Biochemist: Which surface does this nanobody cover? The target is rpabc1, a subunit shared by RNA polymerases I, II and III, from Dictyostelium discoideum.

Target sequence: MEDINRLLQIRKTVLQMLSDREYIITAYEQEYPRESFVSRENLTMYCVKKDDPTDSIYVFFPDTPKVGVTQIKKYVDIMKDRQANRAIIVVQQNITPFAKQALAEFSQEKKITLEQFNEAELLVNITHHQLVPKHILLTKEEKLELLTRYKMKESQLPRIQTNDPVARYYGLSRGHVVKIVRPSETAGRYITYRLCV

Starting nanobody: QVQLQESGGGLVQAGGSLRLSCAASGFTSNIYSMGWYRQAPGKEREFVAAIIDEDYLTYADSVKGRFTISRDNAKNTVYLQMNSLKPEDTAVYYCAAILRPPYLPERYWGQGTQVTVSS

Structure prediction before any mutation:
């Protein structure tokens, strides 16, 4: 028996995450009538970016507790048919190393991005924790401006790993630069930058 | 059955204007977005403008300030007002619509309407 309250909390976190990644979340997407729930697959989401509607994302909720290559291939085929370039797969259990390899191979072959999150990771929004400072992804132009202004190479920036929970929350790729804004008792705030690697 | 019918294309001199229309039939409250794409000969289809739900209007950089998208919800019709047309705007213009989940979102295309801008 599915715990609908738990799934709706996970869905809420996903909507916050998509909004923080600059996807358009309308009032329609924010409301989910409990009575319309049939299965996990009915929680599927689709959104486009504010600044580029050709940049779209699916969020899939597999019904199977253990996601294998067959299910991943099904989602990849859906993405290809709908011309979507990114998906998040919210899994009930960690995927096998074989399925993880399939994700990587499909991503490279089809030139798409496939992310996965264990549903337990999404029960709370990690960026709402008081110890997690604000992270702002720089545009390509802002990154260039930063490096040019300080006469720096990107290799001179402090780093954030792609597997860092905050990097995963924002969907950061290698080469992205994130601005980190921390409160300061003396200056009101201070700013650092990190290169995703 | 979702169908999209474009109209309003044609030949116009540079600096002129055209208004494209796209009438949708078979749609219900499950429409996620409607918009316009274009494809010039030898090029890939590119985004022009879209309405996501009724809340968000977005435009490609190349057309901002010259093109305006609007929608008549009573008629399920989307319009593209194209002003200050340039020869590089010459293309086949396609209407597109996307349906919402829980139905897997499908992008539906019209047949296209030719816009030719002479120098």
């Amino acid at each position: 028996m599915e715990d609908i309250n738990r799934l709706l909390q996970i869905r809420k976190t996903v909507l916050q995450m998509l909004s923080d990644r600059e996807y358009i979340i309308t009032a329609y997407e924010q409301e989910y009538p409990r009575e319309s729930f049939v299965s996990r697959e009915n929680l599927t989401m689709y959104c486009v970016k504010k600044d580029d509607p050709t940049d779209s994302i699916y969020v899939f909720f597999p019904d199977t507790p253990k996601v294998g290559v067959t299910q991943i291939k099904k989602y990849v085929d859906i993405m290809k048919d709908r011309q979507a370039n990114r998906a998040i797969i919210v899994v009930q259990q960690n995927i096998t190393p074989f399925a993880k390899q399939a994700l990587a191979e499909f991503s490279q072959e089809k030139k798409i991005t496939l992310e996965q999150f264990n549903e337990a990771e999404l029960l709370v929004n990690i960026t709402h924790h008081q110890l997690v400072p604000k992270h702002i992804l720089l545009t390509k132009e802002e990154k260039l401006e930063l490096l040019t202004r300080y006469k720096m190479k990107e290799s001179q920036l402090p780093r954030i790993q792609t597997n860092d929970p905050v990097a995963r929350y924002y969907g950061l790729s290698r080469g992205h630069v994130v601005k980190i804004v921390r409160p300061s008792e003396t200056a009101g705030r201070y700013i650092t930058y990190r290169l995703c690697v | 059955q979702v169908q999209l019918q474009e109209s309003g294309g044609g030949l116009v001199q540079a600096g002129g204007s055209l208004r494209l229309s796209c009438a949708a039939s078979g749609f219900t409250s499950n429409i996620y977005s409607m918009g316009w794409y274009r494809q010039a000969p030898g090029k890939e289809r590119e985004f022009v403008a879209a309405i996501i739900d009724e809340d968000y209007l977005t435009y490609a950089d190349s057309v901002k300030g010259r093109f305006t998208i609007s929608r008549d919800n009573a008629k399920n019709t989307v319009y593209l007002q194209m002003n200050s047309l340039k020869p590089e705007d010459t293309a086949v213009y396609y209407c597109a619509a996307i349906l919402r989940p829980p139905y897997l979102p499908e992008r539906y295309w019209g047949q296209g309407t030719q816009v030719t801008v002479s120098s």

Structural biologist: It covers a patch of strands and the loops and helices around them. All structures and binding changes here come from computation rather than experiment. Numbering is sequential along each chain, not by an antibody scheme.

The binder's Tyr32 in CDR1 lies against the target's Glu29, Tyr46 and Val48, while Thr58 in CDR2 hydrogen-bonds to the backbone of target Lys50. From CDR3, Arg100 and Glu106 form salt bridges with target Glu29 and Arg82, respectively. Each variant is built on the best design so far, the template, and compared with it.

Biochemist: What happens with Glu106 to Lys and Arg107 to Leu?

Structural biologist: Predicted binding is greatly reduced. Glu106 pairs with target Arg82 in the template, and Arg107 only grazes target Tyr46, Pro53 and Gln83. The variant cannot be placed reliably, so there are no new contacts to explain the loss.

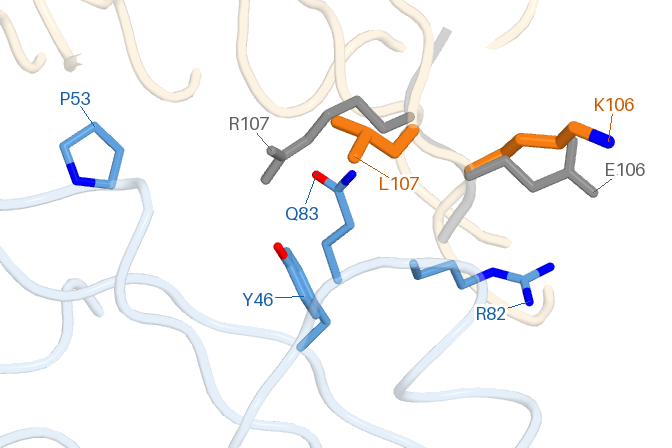
Glu106 to Lys and Arg107 to Leu, with old side chains gray, new ones orange, and target Tyr46, Pro53, Arg82 and Gln83 blue. Each close-up shows one of several predicted models, with close polar atoms joined by dashes; the text goes by what most predictions agree on, which may be fewer bonds.

Biochemist: And Asp53 to Gly, Pro102 to Gly and Glu106 to Arg?

Structural biologist: Predicted affinity increases greatly, and this becomes the template. Arg106 forms a salt bridge with target Asp81 and rests against target Arg82 despite their like charges. The glycines make little contact, but CDR3 changes its hold: Tyr103 gains target Glu41 and Asn42 as Pro101 leaves target Thr44 and Tyr46. A more flexible loop may contribute, though no substitution can be credited alone.

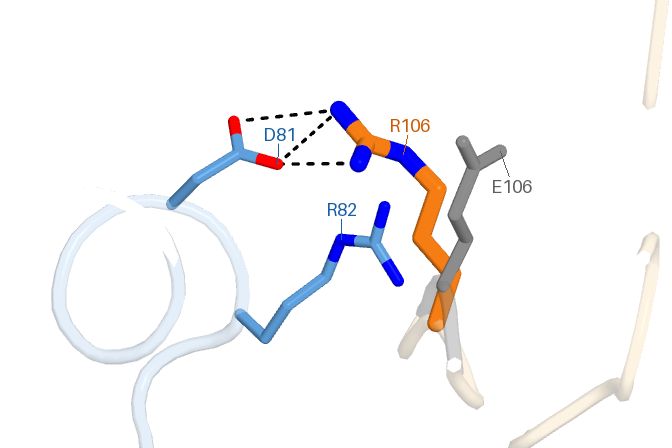
Glu106 to Arg beside target Asp81 and Arg82.

Biochemist: What about Ile98 to Val with Tyr103 to Arg?

Structural biologist: Predicted binding is essentially unchanged, so the template stays. The shorter valine nearly loses touch with target Tyr46. Arg103 keeps target Glu41 and Asn42, giving up Thr44 but hydrogen-bonding to the Glu41 backbone. Small gains and losses might cancel.

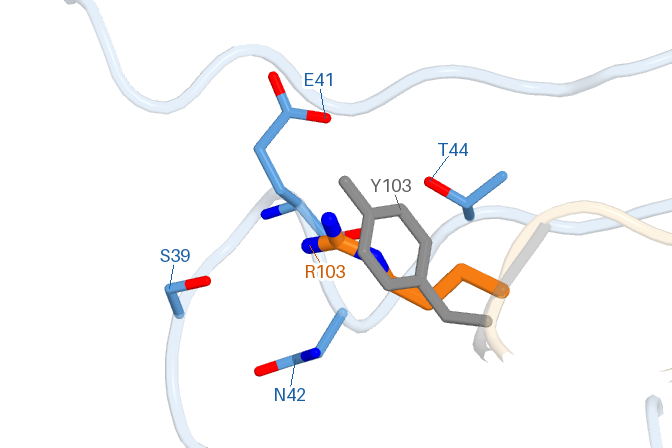
Tyr103 to Arg with target Ser39, Glu41, Asn42 and Thr44.

Biochemist: How do Leu104 to Gln and Arg106 to Asp fare?

Structural biologist: They are expected to hurt and are dropped. Leu104 nestles against target Thr44, Tyr58 and Ile78, whereas glutamine finds no lasting contact, perhaps being too polar for that largely hydrophobic patch. Asp106 pairs with target Arg82 instead of Asp81, and the binder shifts.

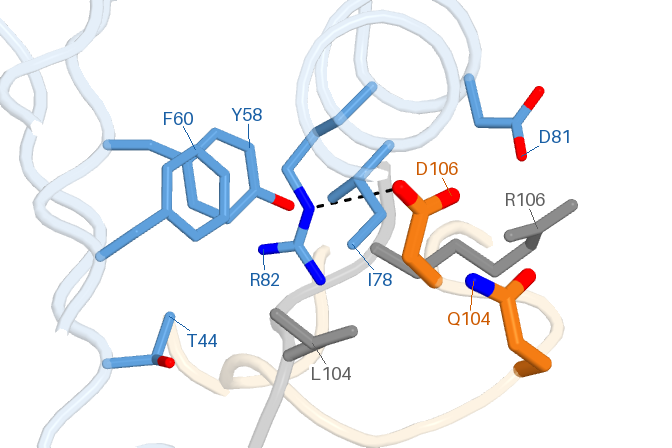
Leu104 to Gln and Arg106 to Asp among target Thr44, Tyr58, Ile78, Asp81 and Arg82.

Biochemist: And Pro105 to Thr with Arg107 to Val?

Structural biologist: The pair is predicted to be harmless, but brings no gain and is not kept. Thr105 preserves proline's contact with target Tyr46 and its backbone hydrogen bonds to target Tyr58 and Arg82, which may explain the tolerance. Val107 trades a hydrogen bond to the target's Pro53 backbone for contact with its Gln83.

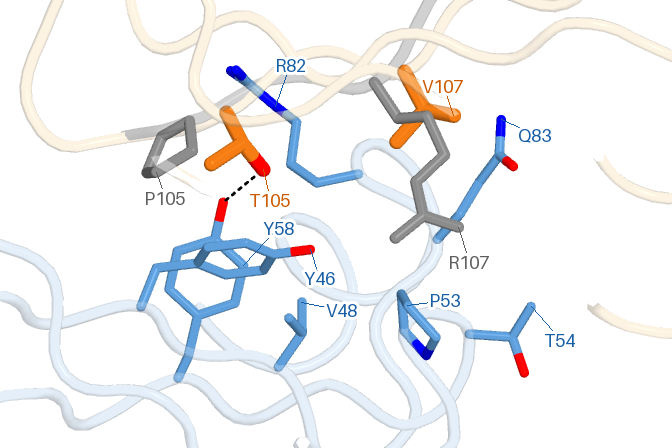
Pro105 to Thr and Arg107 to Val near target Tyr46, Pro53, Tyr58, Arg82 and Gln83.

Biochemist: What does Tyr103 to Arg do alongside Arg107 to Leu?

Structural biologist: Predicted binding is improved, and both enter the template. Arg103 lies along target Asn42 and Thr44. Leu107 meets target Thr54, and its backbone hydrogen-bonds to target Gln83. The binder's framework also engages, with Tyr37 bonding to target Asp52 and the Thr54 backbone, and Phe47 reaching target Asp51. The smaller leucine may let that loop settle closer, but its effect is not isolated.

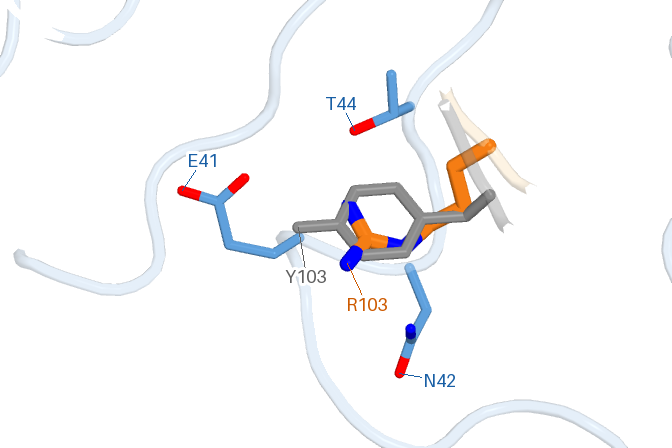
Tyr103 to Arg beside target Glu41, Asn42 and Thr44.

Biochemist: What about Thr58 to Glu and Gly102 to Met?

Structural biologist: Predicted affinity decreases sharply, so neither is kept. Glu58 touches target Ile24 but lacks threonine's hydrogen bond to the target's Lys50 backbone, and the framework loses target Asp51 and Asp52. A negative charge may sit poorly near that loop's aspartates. Met102 adds bulk without finding a stable partner.

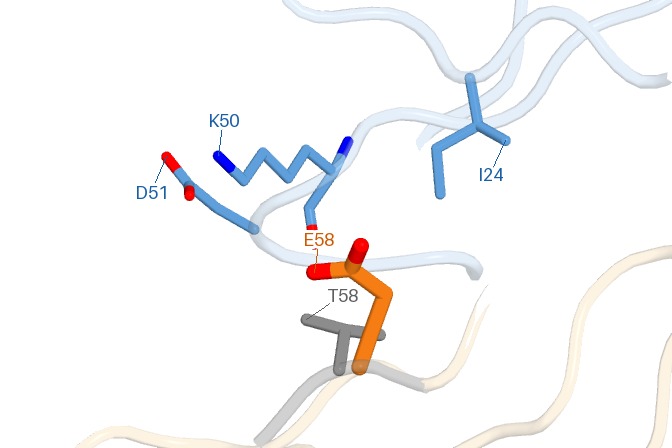
Thr58 to Glu with target Ile24, Lys50 and Asp51.

Biochemist: And Tyr32 to Ser with Arg106 to Asn?

Structural biologist: That is predicted to be very harmful, and the template stands. No trustworthy arrangement emerges, so I can only reason from the old contacts. Serine is probably too small to span target Thr26, Tyr46 and Val48 as the ring does, and neutral asparagine cannot form the salt bridge to target Asp81.

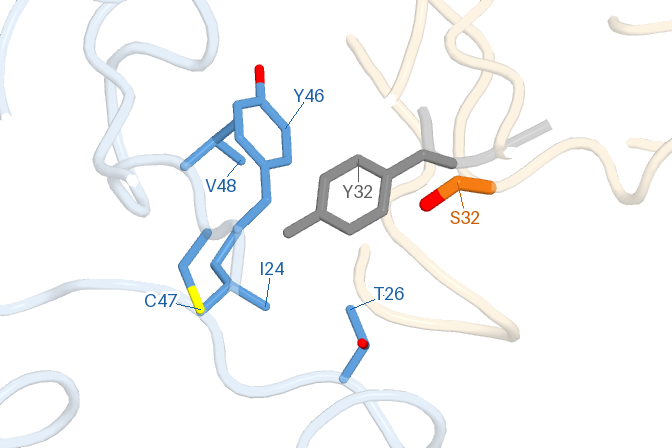
Tyr32 to Ser near target Thr26, Tyr46 and Val48.

Biochemist: How about Leu57 to Ile and Arg106 to Lys?

Structural biologist: Predicted binding is slightly improved, making this the template. Position 57 has no persistent target contact either way. Lys106 keeps the salt bridge to target Asp81 and still touches target Arg82, but its charge no longer sits close to that arginine's, which may ease repulsion.

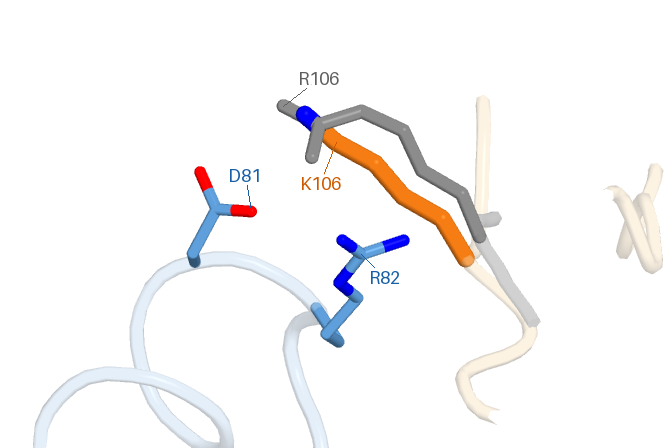
Arg106 to Lys beside target Asp81 and Arg82.

Biochemist: What comes of Thr58 to Lys with Arg100 to Trp?

Structural biologist: They are expected to hurt badly and are discarded. Tryptophan still rests on target Tyr28 but cannot replace arginine's salt bridge to target Glu29. Lys58 gains a salt bridge to target Asp51 while losing the bond to the target's Lys50 backbone. The new pairing apparently fails to cover the losses.

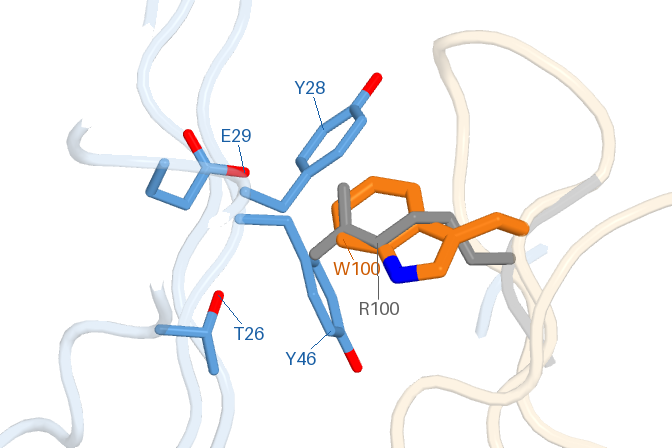
Arg100 to Trp with target Thr26, Tyr28, Glu29 and Tyr46.

Biochemist: And Pro101 to Glu with Pro105 to Tyr?

Structural biologist: Predicted affinity stays about level, and the template is retained. Glu101 turns a glancing contact with target Arg82 into a salt bridge, while Tyr105 keeps target Tyr46 and the backbone hydrogen bond to target Tyr58. Like charges approach elsewhere, including binder Arg103 and target Arg11, possibly offsetting any gain.

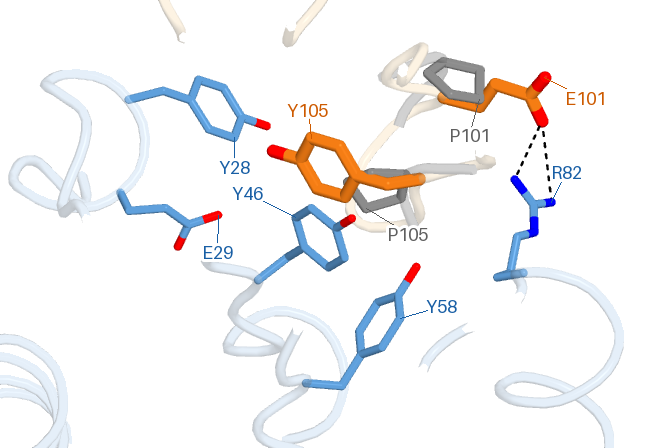
Pro101 to Glu and Pro105 to Tyr near target Tyr28, Glu29, Tyr46, Tyr58 and Arg82.

Biochemist: What about Lys106 to Pro and Leu107 to Arg?

Structural biologist: Predicted binding is strongly reduced, so both are left behind. Proline forfeits the salt bridge to target Asp81. Arg107 bonds to the target's Pro53 backbone but brings positive charge near its Arg82, and binder Tyr37 loses its hydrogen bonds. Either substitution could be responsible.

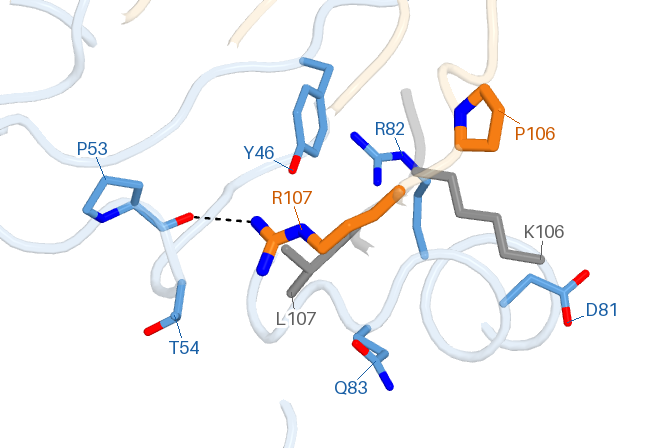
Lys106 to Pro and Leu107 to Arg among target Pro53, Thr54, Asp81, Arg82 and Gln83.

Biochemist: How do Tyr32 to Phe and Arg103 to Leu compare?

Structural biologist: Predicted affinity decreases, and the template stays. Phenylalanine covers the same target residues as tyrosine. Leu103 still touches target Asn42 but loses the hydrogen bond to its backbone and the contact with target Thr44. That points toward position 103, without excluding a role for tyrosine's hydroxyl.

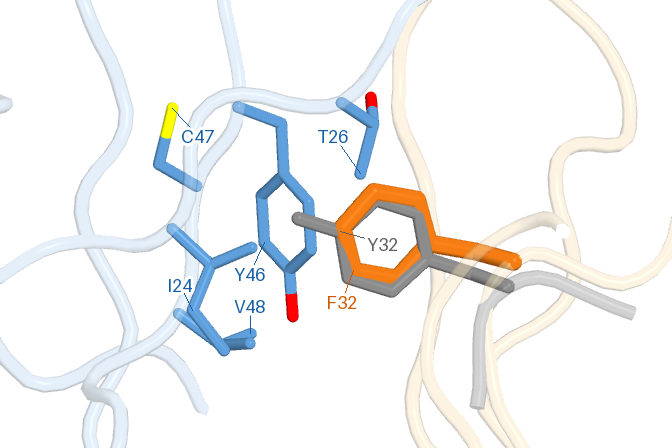
Tyr32 to Phe against target Thr26, Tyr46 and Val48.

Biochemist: And Ser33 to Ala with Arg103 to Tyr?

Structural biologist: The pair is predicted to be harmful and is not adopted. In CDR1, Ser33 only brushes target Pro53, so alanine gives up little contact. Tyr103 touches target Glu41 and Thr44 but lacks arginine's bond to the target's Asn42 backbone, plausibly the larger cost.

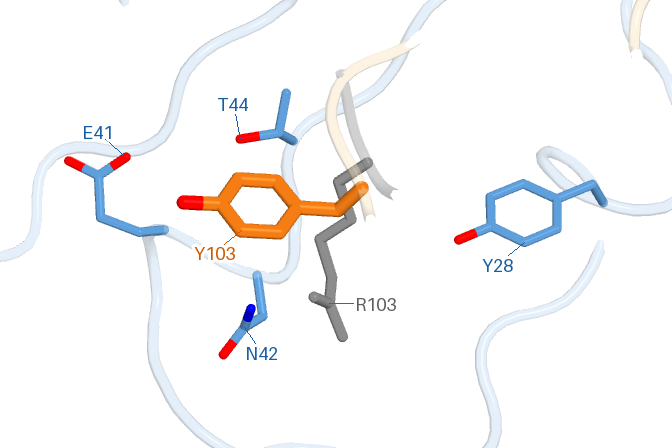
Arg103 to Tyr with target Tyr28, Glu41, Asn42 and Thr44.

Biochemist: What happens with Thr58 to Gln and Ile98 to Tyr?

Structural biologist: Predicted binding is greatly reduced, and neither is kept. Gln58 bonds to the backbone of target Lys49 as well as Lys50, and Tyr98 reaches target Tyr58 besides Tyr46, so the local contacts do not explain it. However, the binder shifts, and its Tyr32 leaves target Thr26 and Val48. The larger side chains may push the interface out of register.

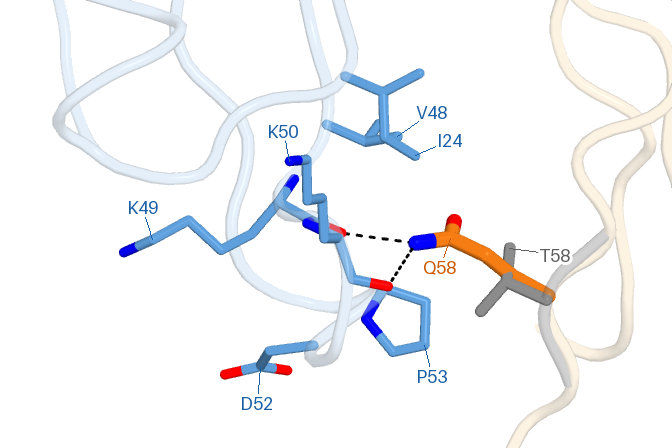
Thr58 to Gln, with the old binder laid onto the new pose, near target Lys49, Lys50 and Pro53.

Biochemist: Which design is best overall?

Structural biologist: The template carrying Asp53 to Gly, Leu57 to Ile, Pro102 to Gly, Tyr103 to Arg, Glu106 to Lys and Arg107 to Leu. Its predicted binding is greatly improved over the start, and its interface is modelled with confidence.

Final nanobody: QVQLQESGGGLVQAGGSLRLSCAASGFTSNIYSMGWYRQAPGKEREFVAAIIGEDYITYADSVKGRFTISRDNAKNTVYLQMNSLKPEDTAVYYCAAILRPGRLPKLYWGQGTQVTVSS

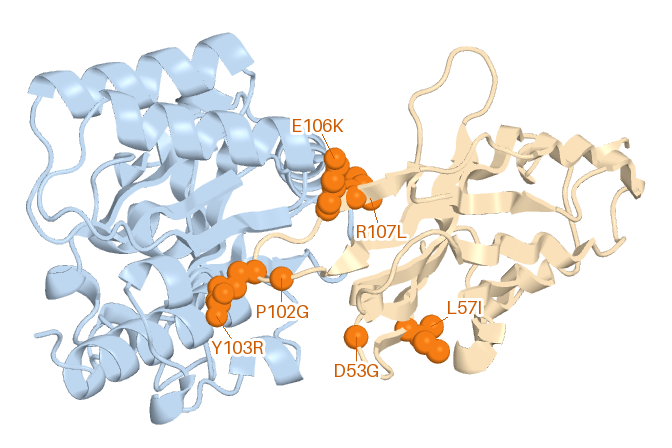
The final complex, with the target pale blue, the binder pale orange and side chains that differ from the start as orange spheres.

Biochemist: So what does this target want from a binder?

Structural biologist: The predictions favor a hydrophobic center: the binder's Tyr32 ring over target Tyr46 and Val48, a modest aliphatic side chain at 98, and leucine at 104 against target Tyr58 and Ile78. Binder position 105 bonds through its backbone and tolerates varied side chains.

Around that center, they favor Arg100 facing target Glu29, Arg103 reaching the target's Asn42 backbone, and lysine or arginine at 106 facing target Asp81. The binder's Thr58, Leu107, Tyr37 and Phe47 hold the target loop from Lys50 to Thr54.

These preferences are inferred from combined substitutions, and context matters: Lys106 with Leu107 is predicted to be very harmful in the starting nanobody, yet both belong to the best design. In that design, the predictions argue against longer side chains at 58, a small residue at 32, a polar one at 104, or removing the positive charge at 100, 103 or 106.